# Editing a nanobody against a YtkA-like domain

A tyrosine lies on a beta strand among lysines and an arginine, offering a binder an aromatic ring in positively charged surroundings. It belongs to our target, a YtkA-like domain-containing protein from Epsilonproteobacteria. The binder is a nanobody of 112 residues. Every structure and every change in binding here is computed, with nothing measured.

The target: MKKIASMLLFLFLIGSTLQGAGFEKHGQVGDLHIDITSKKSLVKGLNDLTIQITKDGKYLNDAKVIFKVFMPQMPGMPYMEDKKKAKFIKDGKYIVKVNFSMRGTWQIRVYITTKDGEKYLYKSSVNI

The starting nanobody: EVQLVESGGGLVQAGGSLRLSCVASGITLRDGELAWYRQPPGNERDWVATIMDDLEIYADSVKGRFTVSRDNAKNTLYLQMNSLEPEDTATYYCWDERNNIWGQGTLVTVSS

Here is the predicted structure of the unmutated complex.
């Protein structure tokens, strides 16, 4: 017989707030889970983002985290990027202030280097 | 006009090595994200390796066997491929993030 499954579905509740609803993006790369959140909806200009990283269910507290957003060059639109080292605060959380300098689709790259030297690249996008 | 041209592909036996080159023209390659992708026959394009500033990051399937590097004086991105396996058979493309430009690709076939 078999069995197993009940691994841990513990937390997913959508904590929905609604006024100017915040931003959330959830992802996984290798054995890392990555949550990128903001208290407010993302806007053109400066935005405060929190990146929370867990590895095998435990907070990853001592990583180097580089957060980059960019728009590729296109006819009539120059290449634009903002790249910052996120600052660790606690409980796997890293904060960064990021500038989306115009509206449109921005590519997200999160470069993560663990203390033991493992390197991860998380790729995503967002519309502003 | 910006153009990327890959070269160095070919037929090689399993266990062998190849070095791919990607030469840029119309621009100077700079510190930024440069990447190699590959498209196996009949499949979608897969990420292989990225070089960004001084970071080199690899897909799990090639880690330890492939090395990405950049020679700014020659305006060239390289992919050194060692210990090749038949599963590495693909058309290999380079990509320049800043200009959103892909090369035309170079075919690598790893036999037996």
């Amino acid at each position: 017989m078999k069995k197993i499954a009940s691994m841990l579905l513990f937390l997913f509740l959508i904590g929905s707030t609604l006024q100017g609803a915040g931003f959330e993006k959830h992802g996984q790369v290798g054995d890392l889970h990555i949550d990128i959140t903001s208290k407010k909806s993302l806007v053109k200009g400066l935005n405060d983002l929190t990146i929370q990283i867990t590895k095998d269910g435990k907070y990853l507290n001592d990583a180097k985290v580089i957060f980059k957003v960019f728009m590729p060059q296109m006819p009539g639109m120059p290449y634009m990027e903002d790249k910052k080292k996120a600052k660790f605060i606690k409980d796997g959380k890293y904060i960064v202030k990021v500038n989306f300098s115009m509206r449109g689709t921005w590519q997200i790259r999160v470069y993560i280097t663990t203390k033991d030297g493992e390197k991860y690249l998380y790729k995503s996008s967002v519309n502003i | 006009e910006v153009q990327l041209v890959e070269s160095g592909g070919g037929l090689v036996q399993a266990g062998g090595s190849l070095r791919l080159s990607c030469v840029a023209s119309g621009i100077t390659l700079r510190d930024g994200e440069l990447a190699w992708y590959r498209q196996p026959p009949g499949n979608e394009r897969d990420w292989v390796a990225t070089i960004m500033d001084d970071l080199e990051i690899y897909a799990d399937s090639v880690k330890g066997r492939f090395t990405v590097s950049r020679d700014n004086a020659k305006n060239t991105l390289y992919l050194q491929m060692n210990s090749l396996e038949p599963e590495d058979t693909a058309t290999y493309y380079c990509w320049d993030e800043r200009n959103n430009i892909w090369g035309q690709g170079t075919l690598v076939t790893v036999s037996s």

Residues are numbered sequentially along each chain, without an antibody numbering scheme. Each trial makes one edit to the parent, the best design so far, and an edit is carried forward only if it improves on that parent.

## 1. L55E

The binder's Leu55, in the CDR2 loop, rests against that tyrosine, the target's Tyr111, and its neighbor Lys119. What would you expect from L55E?

Expect weaker binding. The variant cannot be placed on the target with confidence. A glutamate beside a lysine sounds attractive, but leucine probably serves by covering the ring and the lysine's hydrocarbon stem, a job that suits a charged group poorly.

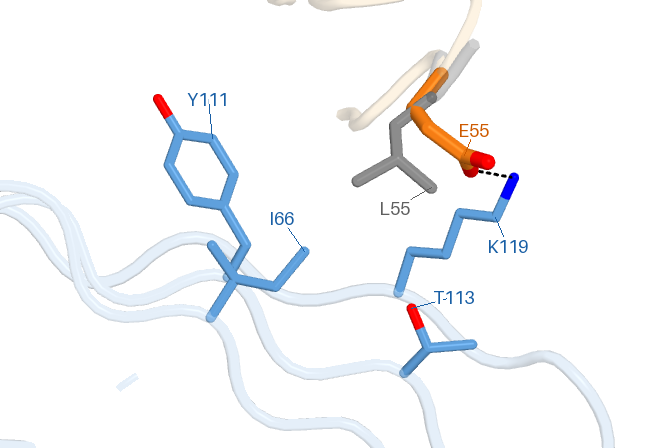
L55E near the target's Ile66, Tyr111, Thr113 and Lys119, with the old side chain gray, the new one orange and target residues blue. The close-ups each come from a single predicted structure, whose polar contacts are dashed; the text follows the consensus of the predictions, so the two can differ.

## 2. M52Y

Met52, also in CDR2, touches the target's Tyr111 too. Is predicted binding worse or better with M52Y?

Worse, and no reliable pose emerges. Aromatic rings can stack, but methionine is slim and flexible, and a rigid tyrosine may not fit the same space.

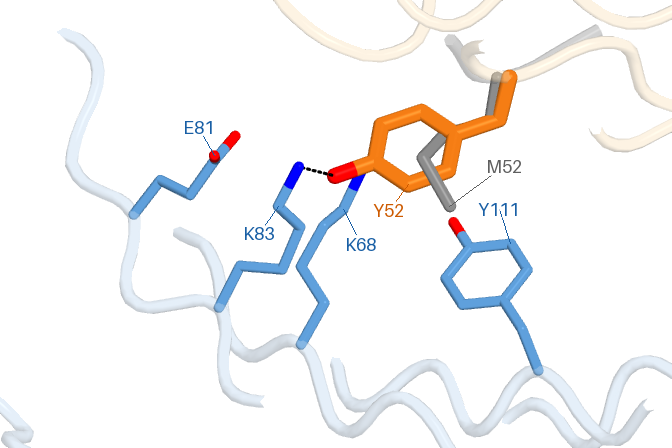
M52Y with the target's Lys68, Glu81, Lys83 and Tyr111.

## 3. N100D

In CDR3, the binder's Asn100 sits against Pro72, in a target loop. Would the N100D variant be predicted to bind more weakly than the parent, or more strongly?

More weakly, most likely, with its position on the target left uncertain. Aspartate keeps the shape of asparagine but adds a charge and gives up a hydrogen bond donor. Proline offers that charge no partner, which may explain the loss.

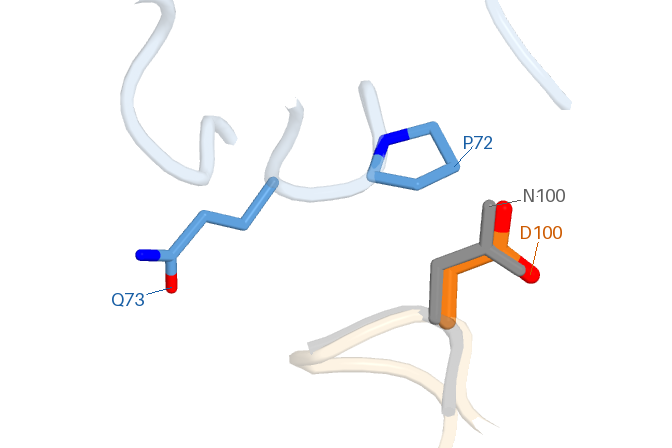
N100D beside the target's Pro72 and Gln73.

## 4. E97Y

Glu97 of CDR3 forms a salt bridge with the target's Lys68 and leans on Phe70. What is the computed verdict on E97Y: tighter, looser or the same?

Much looser, with no convincing complex. Tyrosine might suit Phe70, but it is bulkier and cannot supply the negative charge that Lys68 appears to need.

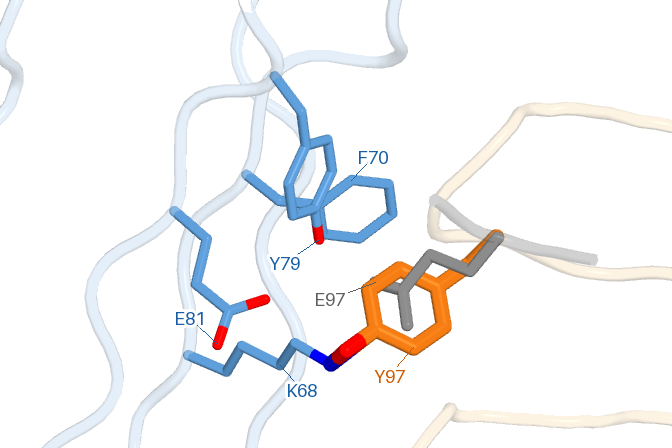
E97Y among the target's Lys68, Phe70, Tyr79 and Glu81.

## 5. M52W

Back in CDR2, Met52 lies against the target's Tyr111. What should we expect if M52W puts a tryptophan there?

Expect much weaker binding, and no dependable pose. Tryptophan is larger than tyrosine and fares worse, which suggests limited room at this position.

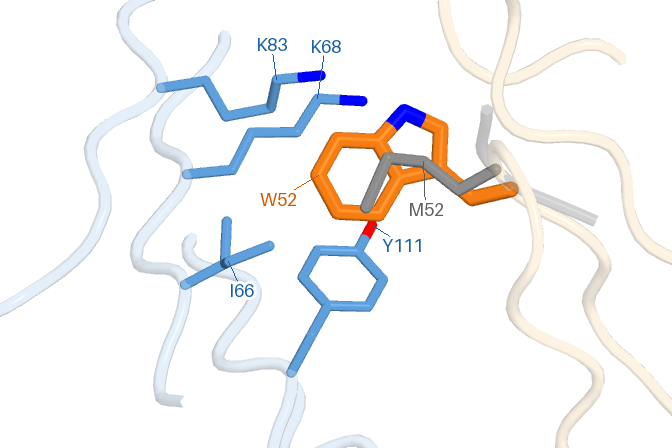
M52W with the target's Ile66, Lys68, Lys83 and Tyr111.

## 6. N100G

N100G removes the side chain from CDR3's Asn100, which contacts the target's Pro72. Is modelled binding worse or better?

Worse, and the binder's placement becomes doubtful. Glycine offers little to press against proline and may loosen the loop. Together with the aspartate result, this suggests that asparagine's neutral side chain contributes something.

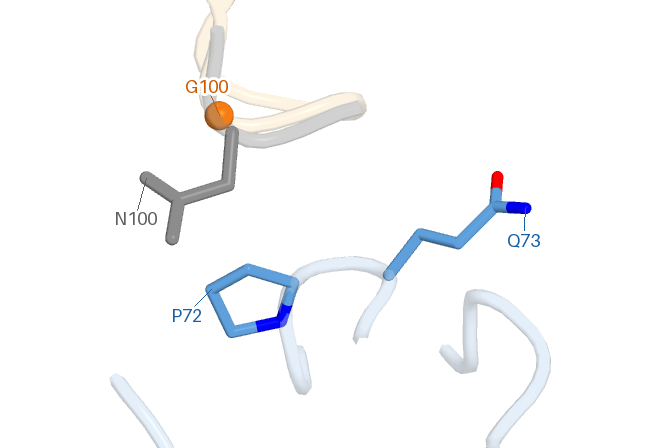
N100G next to the target's Pro72 and Gln73.

## 7. N99F

The adjacent CDR3 residue, Asn99, only grazes the target's Gln73. Would N99F be predicted to bind more weakly or more strongly?

Probably neither; the two are roughly equal. Phe99 settles against Gln73, and the binder's Glu33 adds packing against the target's Tyr111. There seems to be room for a ring here, but the extra contact brings no clear benefit, so the starting design remains the parent.

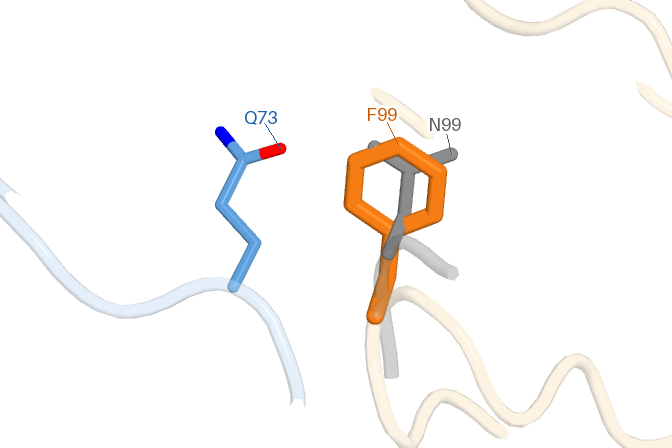
N99F alongside the target's Gln73.

## 8. R98S

Arg98 in CDR3 lies against the target's Tyr79, while its backbone hydrogen-bonds to the backbone of Gln73. Does R98S come out tighter, looser or the same in the prediction?

Looser, without a trustworthy pose. Serine could in principle keep the backbone bond, so the likelier cost is the long side chain. Arginine's stem and flat, charged tip both suit an aromatic ring.

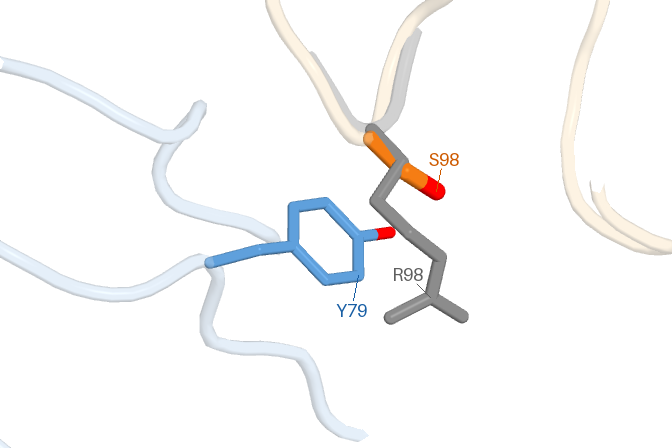
R98S and the target's Tyr79.

## 9. I57E

The binder's Ile57, in CDR2, packs along a stretch of target strand: Lys119, Tyr120 and Leu121. What would you expect from I57E?

Expect far weaker binding. The variant finds no well-defined position. As at position 55, a nearby lysine is not enough to make glutamate welcome, probably because a charge is costly to bury against a largely nonpolar surface.

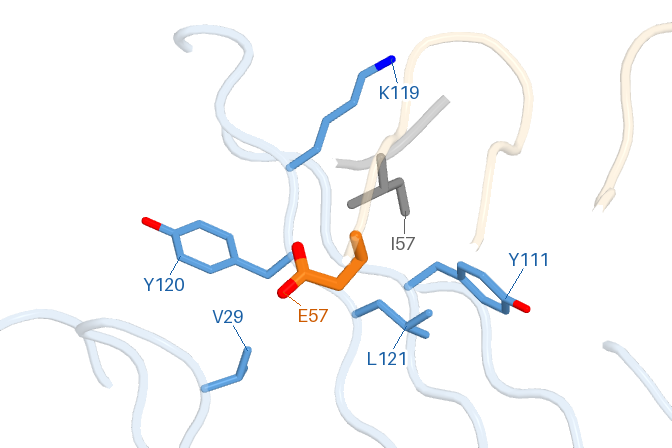
I57E with the target's Val29, Tyr111, Lys119, Tyr120 and Leu121.

## 10. E33V

Glu33, in CDR1, makes salt bridges to the target's Lys68 and Arg109 and a hydrogen bond to Tyr111. Is predicted binding worse or better with E33V?

Much worse, and the complex is no longer modelled with confidence. Valine's side chain can make none of those bonds, and it probably leaves the target's polar groups covered but unpaired.

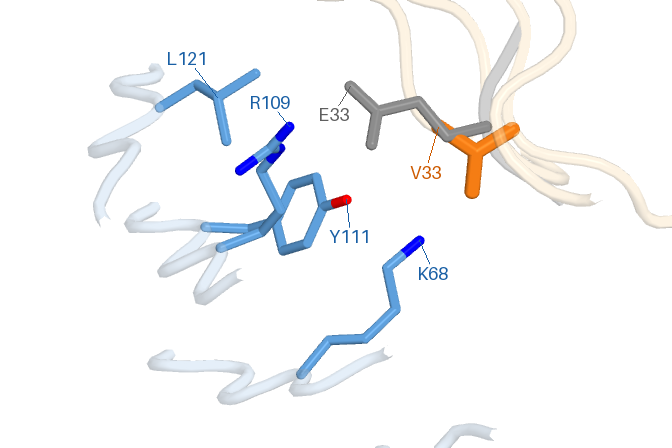
The E33V variant laid onto the parent's pose, with the target's Lys68, Arg109, Tyr111 and Leu121.

## 11. D53E

Asp53 of CDR2 pairs with the target's Lys83 in a salt bridge. D53E keeps the charge and adds one methylene group. Would the variant be predicted to bind more weakly or more strongly?

More weakly, most likely, and its pose is uncertain. With the charge unchanged, geometry is the suspect: the longer side chain may misplace the carboxylate or disturb the loop.

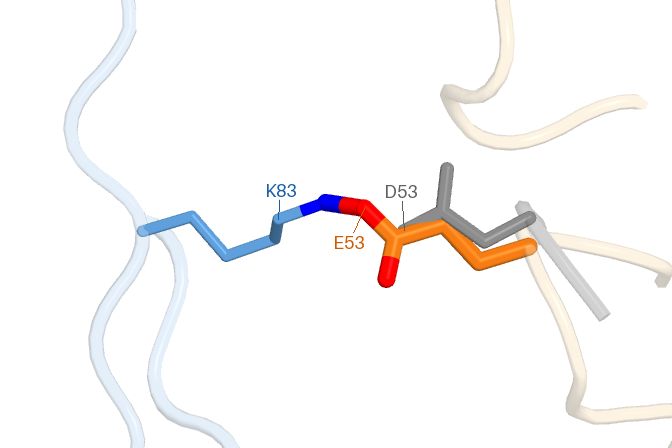
D53E and the target's Lys83.

## 12. L29F

The binder's Leu29 is in CDR1 and has no lasting contact with the target. What is the computed verdict on L29F: tighter, looser or the same?

Tighter, and this variant becomes the parent. Phe29 makes no consistent contact either, but the binder's Glu97 gains a hydrogen bond to the target's Tyr79. The ring may help organize the binding loops from within, though the contacts do not reveal how.

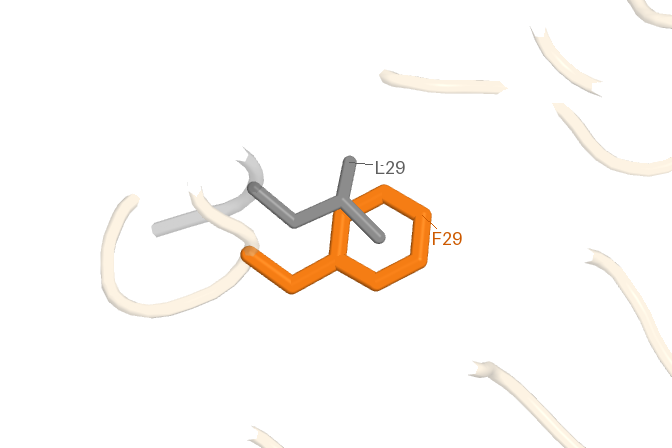
L29F, with no target residue close enough to be drawn.

## 13. E33I

The parent now carries Phe29 and still has Glu33, the CDR1 residue that bonds to the target's Lys68, Arg109 and Tyr111 in the starting design. What should we expect from E33I?

Expect much weaker binding, with no credible pose. Isoleucine is larger than valine but just as nonpolar, so the common problem is probably the missing carboxylate.

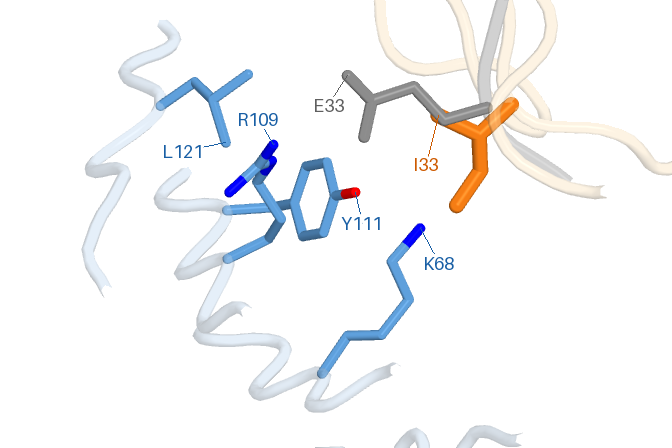
The E33I variant laid onto the parent's pose, with the target's Lys68, Arg109, Tyr111 and Leu121.

## 14. M52W

In this parent, CDR2's Met52 touches the target's Lys83 as well as Tyr111. Is modelled binding worse or better with M52W on this background?

Far worse, again without a settled pose. The result holds in both parents, supporting the idea that a flexible chain fits between these residues more easily than a broad ring.

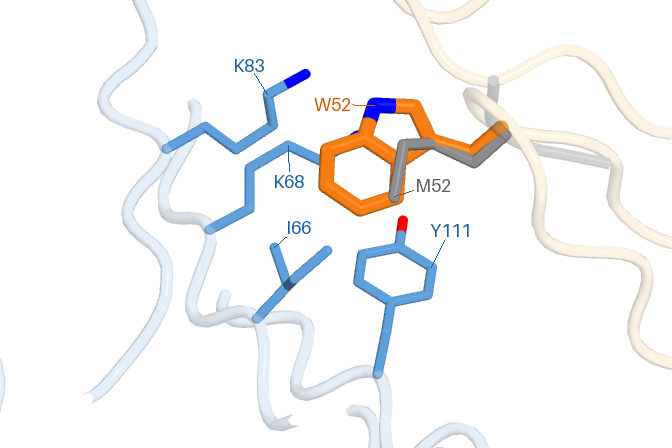
M52W in the Phe29 parent, with the target's Ile66, Lys68, Lys83 and Tyr111.

## 15. N100R

Asn100 in CDR3 still rests on the target's Pro72. Would N100R be predicted to bind more weakly than the parent, or more strongly?

More weakly, most likely. Arg100 keeps the Pro72 contact, but changes appear elsewhere. The binder's Glu97 switches its salt bridge from the target's Lys68 to Arg109, and framework residue Trp47 loses its packing on the target's Leu121 and Lys123. The long, charged side chain may shift the whole binder. Asparagine's modest, neutral amide seems to fit better than either charge or a glycine.

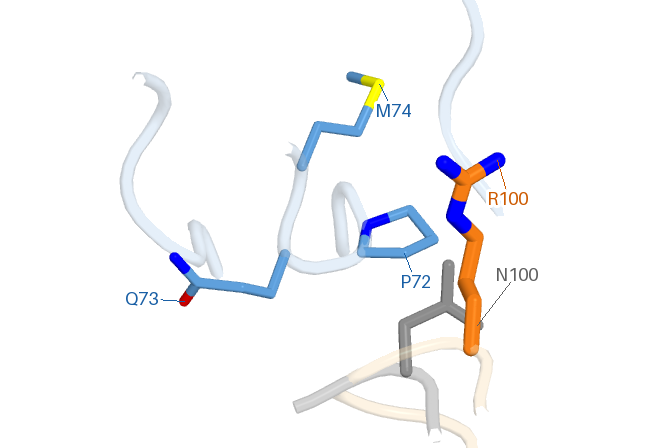
N100R near the target's Pro72, Gln73 and Met74.

## 16. R98N

CDR3's Arg98 continues to lie against the target's Tyr79. Does R98N come out tighter, looser or the same in the prediction?

Much looser, and the variant cannot be positioned reliably. Like serine, asparagine is short and uncharged. Both results point to arginine's reach or its charge, without separating the two.

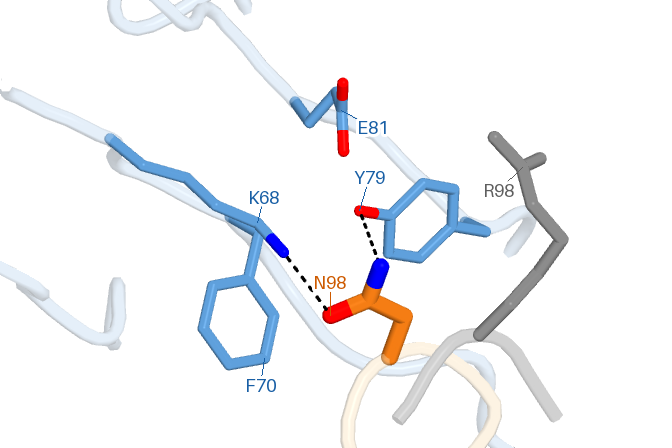
R98N with the target's Lys68, Phe70, Tyr79 and Glu81.

## 17. E97Y

In the current parent, CDR3's Glu97 forms a salt bridge with the target's Lys68, packs against Phe70 and Tyr79, and hydrogen-bonds to Tyr79. It also sits close to a like charge, the target's Glu81. What would you expect from E97Y here?

Expect far weaker binding, with the pose again in doubt. Any relief from repulsion by Glu81 is apparently outweighed by the lost salt bridge, the added bulk, or both.

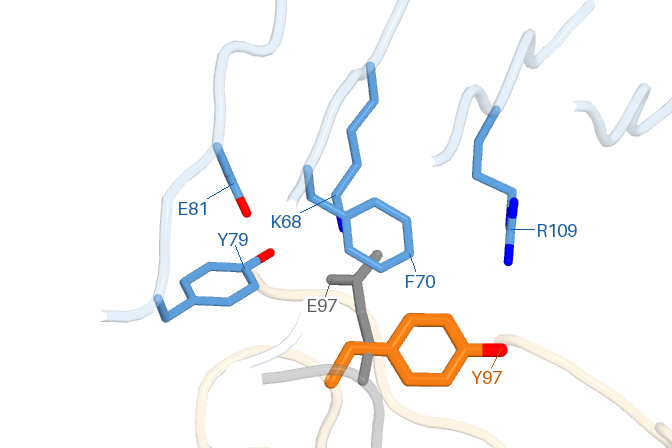
E97Y in the Phe29 parent, with the target's Lys68, Phe70, Tyr79, Glu81 and Arg109.

## 18. Y58P

The binder's Tyr58, at the end of CDR2, makes no persistent contact with the target. Is predicted binding worse or better with Y58P?

Much better, and the edit is kept. Pro58 also has no regular contact, but Lys63 in the binder's framework gains a hydrogen bond to the backbone of the target's Lys119. Proline restricts the backbone and may hold this segment, including neighboring Ile57, in a favorable shape. The contacts alone do not explain so large a gain.

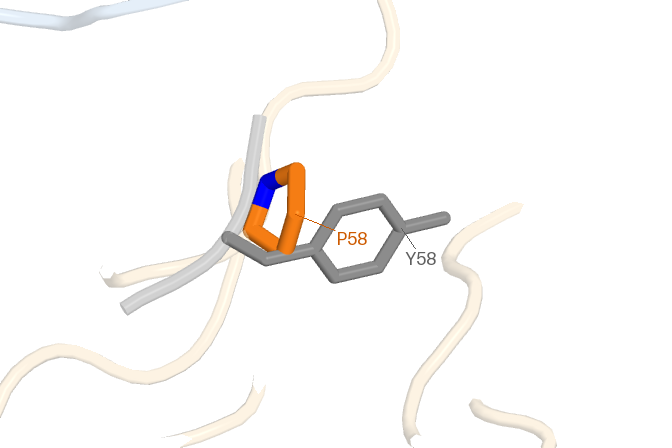
Y58P, with no target residue near enough to be drawn.

## What this target wants

The best design carries L29F and Y58P. It is predicted to bind much better than the start, with moderate confidence in its modelled interface.

The final nanobody: EVQLVESGGGLVQAGGSLRLSCVASGITFRDGELAWYRQPPGNERDWVATIMDDLEIPADSVKGRFTVSRDNAKNTLYLQMNSLEPEDTATYYCWDERNNIWGQGTLVTVSS

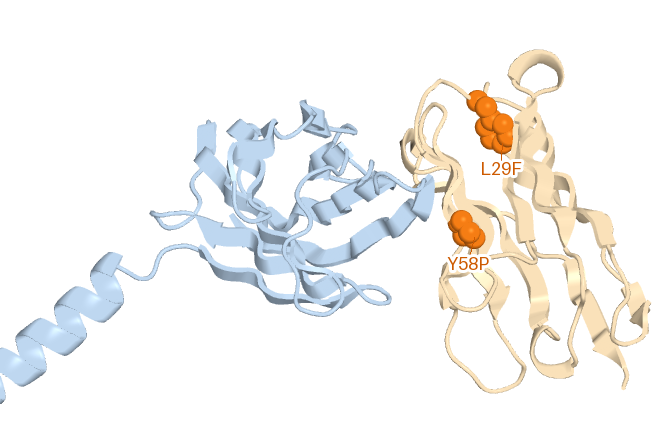
The final complex, with the target pale blue, the binder pale orange and the side chains that differ from the start as orange spheres.

The predictions favor precisely placed acids opposite the target's lysines. The binder's Glu33 and Glu97 both pair with Lys68 and hydrogen-bond to Tyr111 and Tyr79, respectively. Position 53 prefers the short aspartate for its salt bridge to the target's Lys83.

Around the target's Tyr111 and the strand from Lys119 to Leu121, they favor nonpolar side chains: flexible Met52, along with Leu55 and Ile57. Elsewhere on the binder, they favor a long arginine at 98 against the target's Tyr79 and a neutral asparagine at 100, which in the final model hydrogen-bonds to the backbone of the target's Gln73. Position 99 tolerates a ring without gain. The binder's Tyr37, Trp47, Thr50, Asp60, Lys63 and Trp95 also make contacts, but no trial edits them.

The changes to avoid are nonpolar or aromatic replacements for the two glutamates, a longer acid at 53, rings at 52, acids at 55 or 57, short side chains at 98, and a charge or glycine at 100. Every contacting side chain that is tested does at least as well as its replacements. The predicted gains come from phenylalanine at 29 and proline at 58, which may help by shaping the loops that touch the target.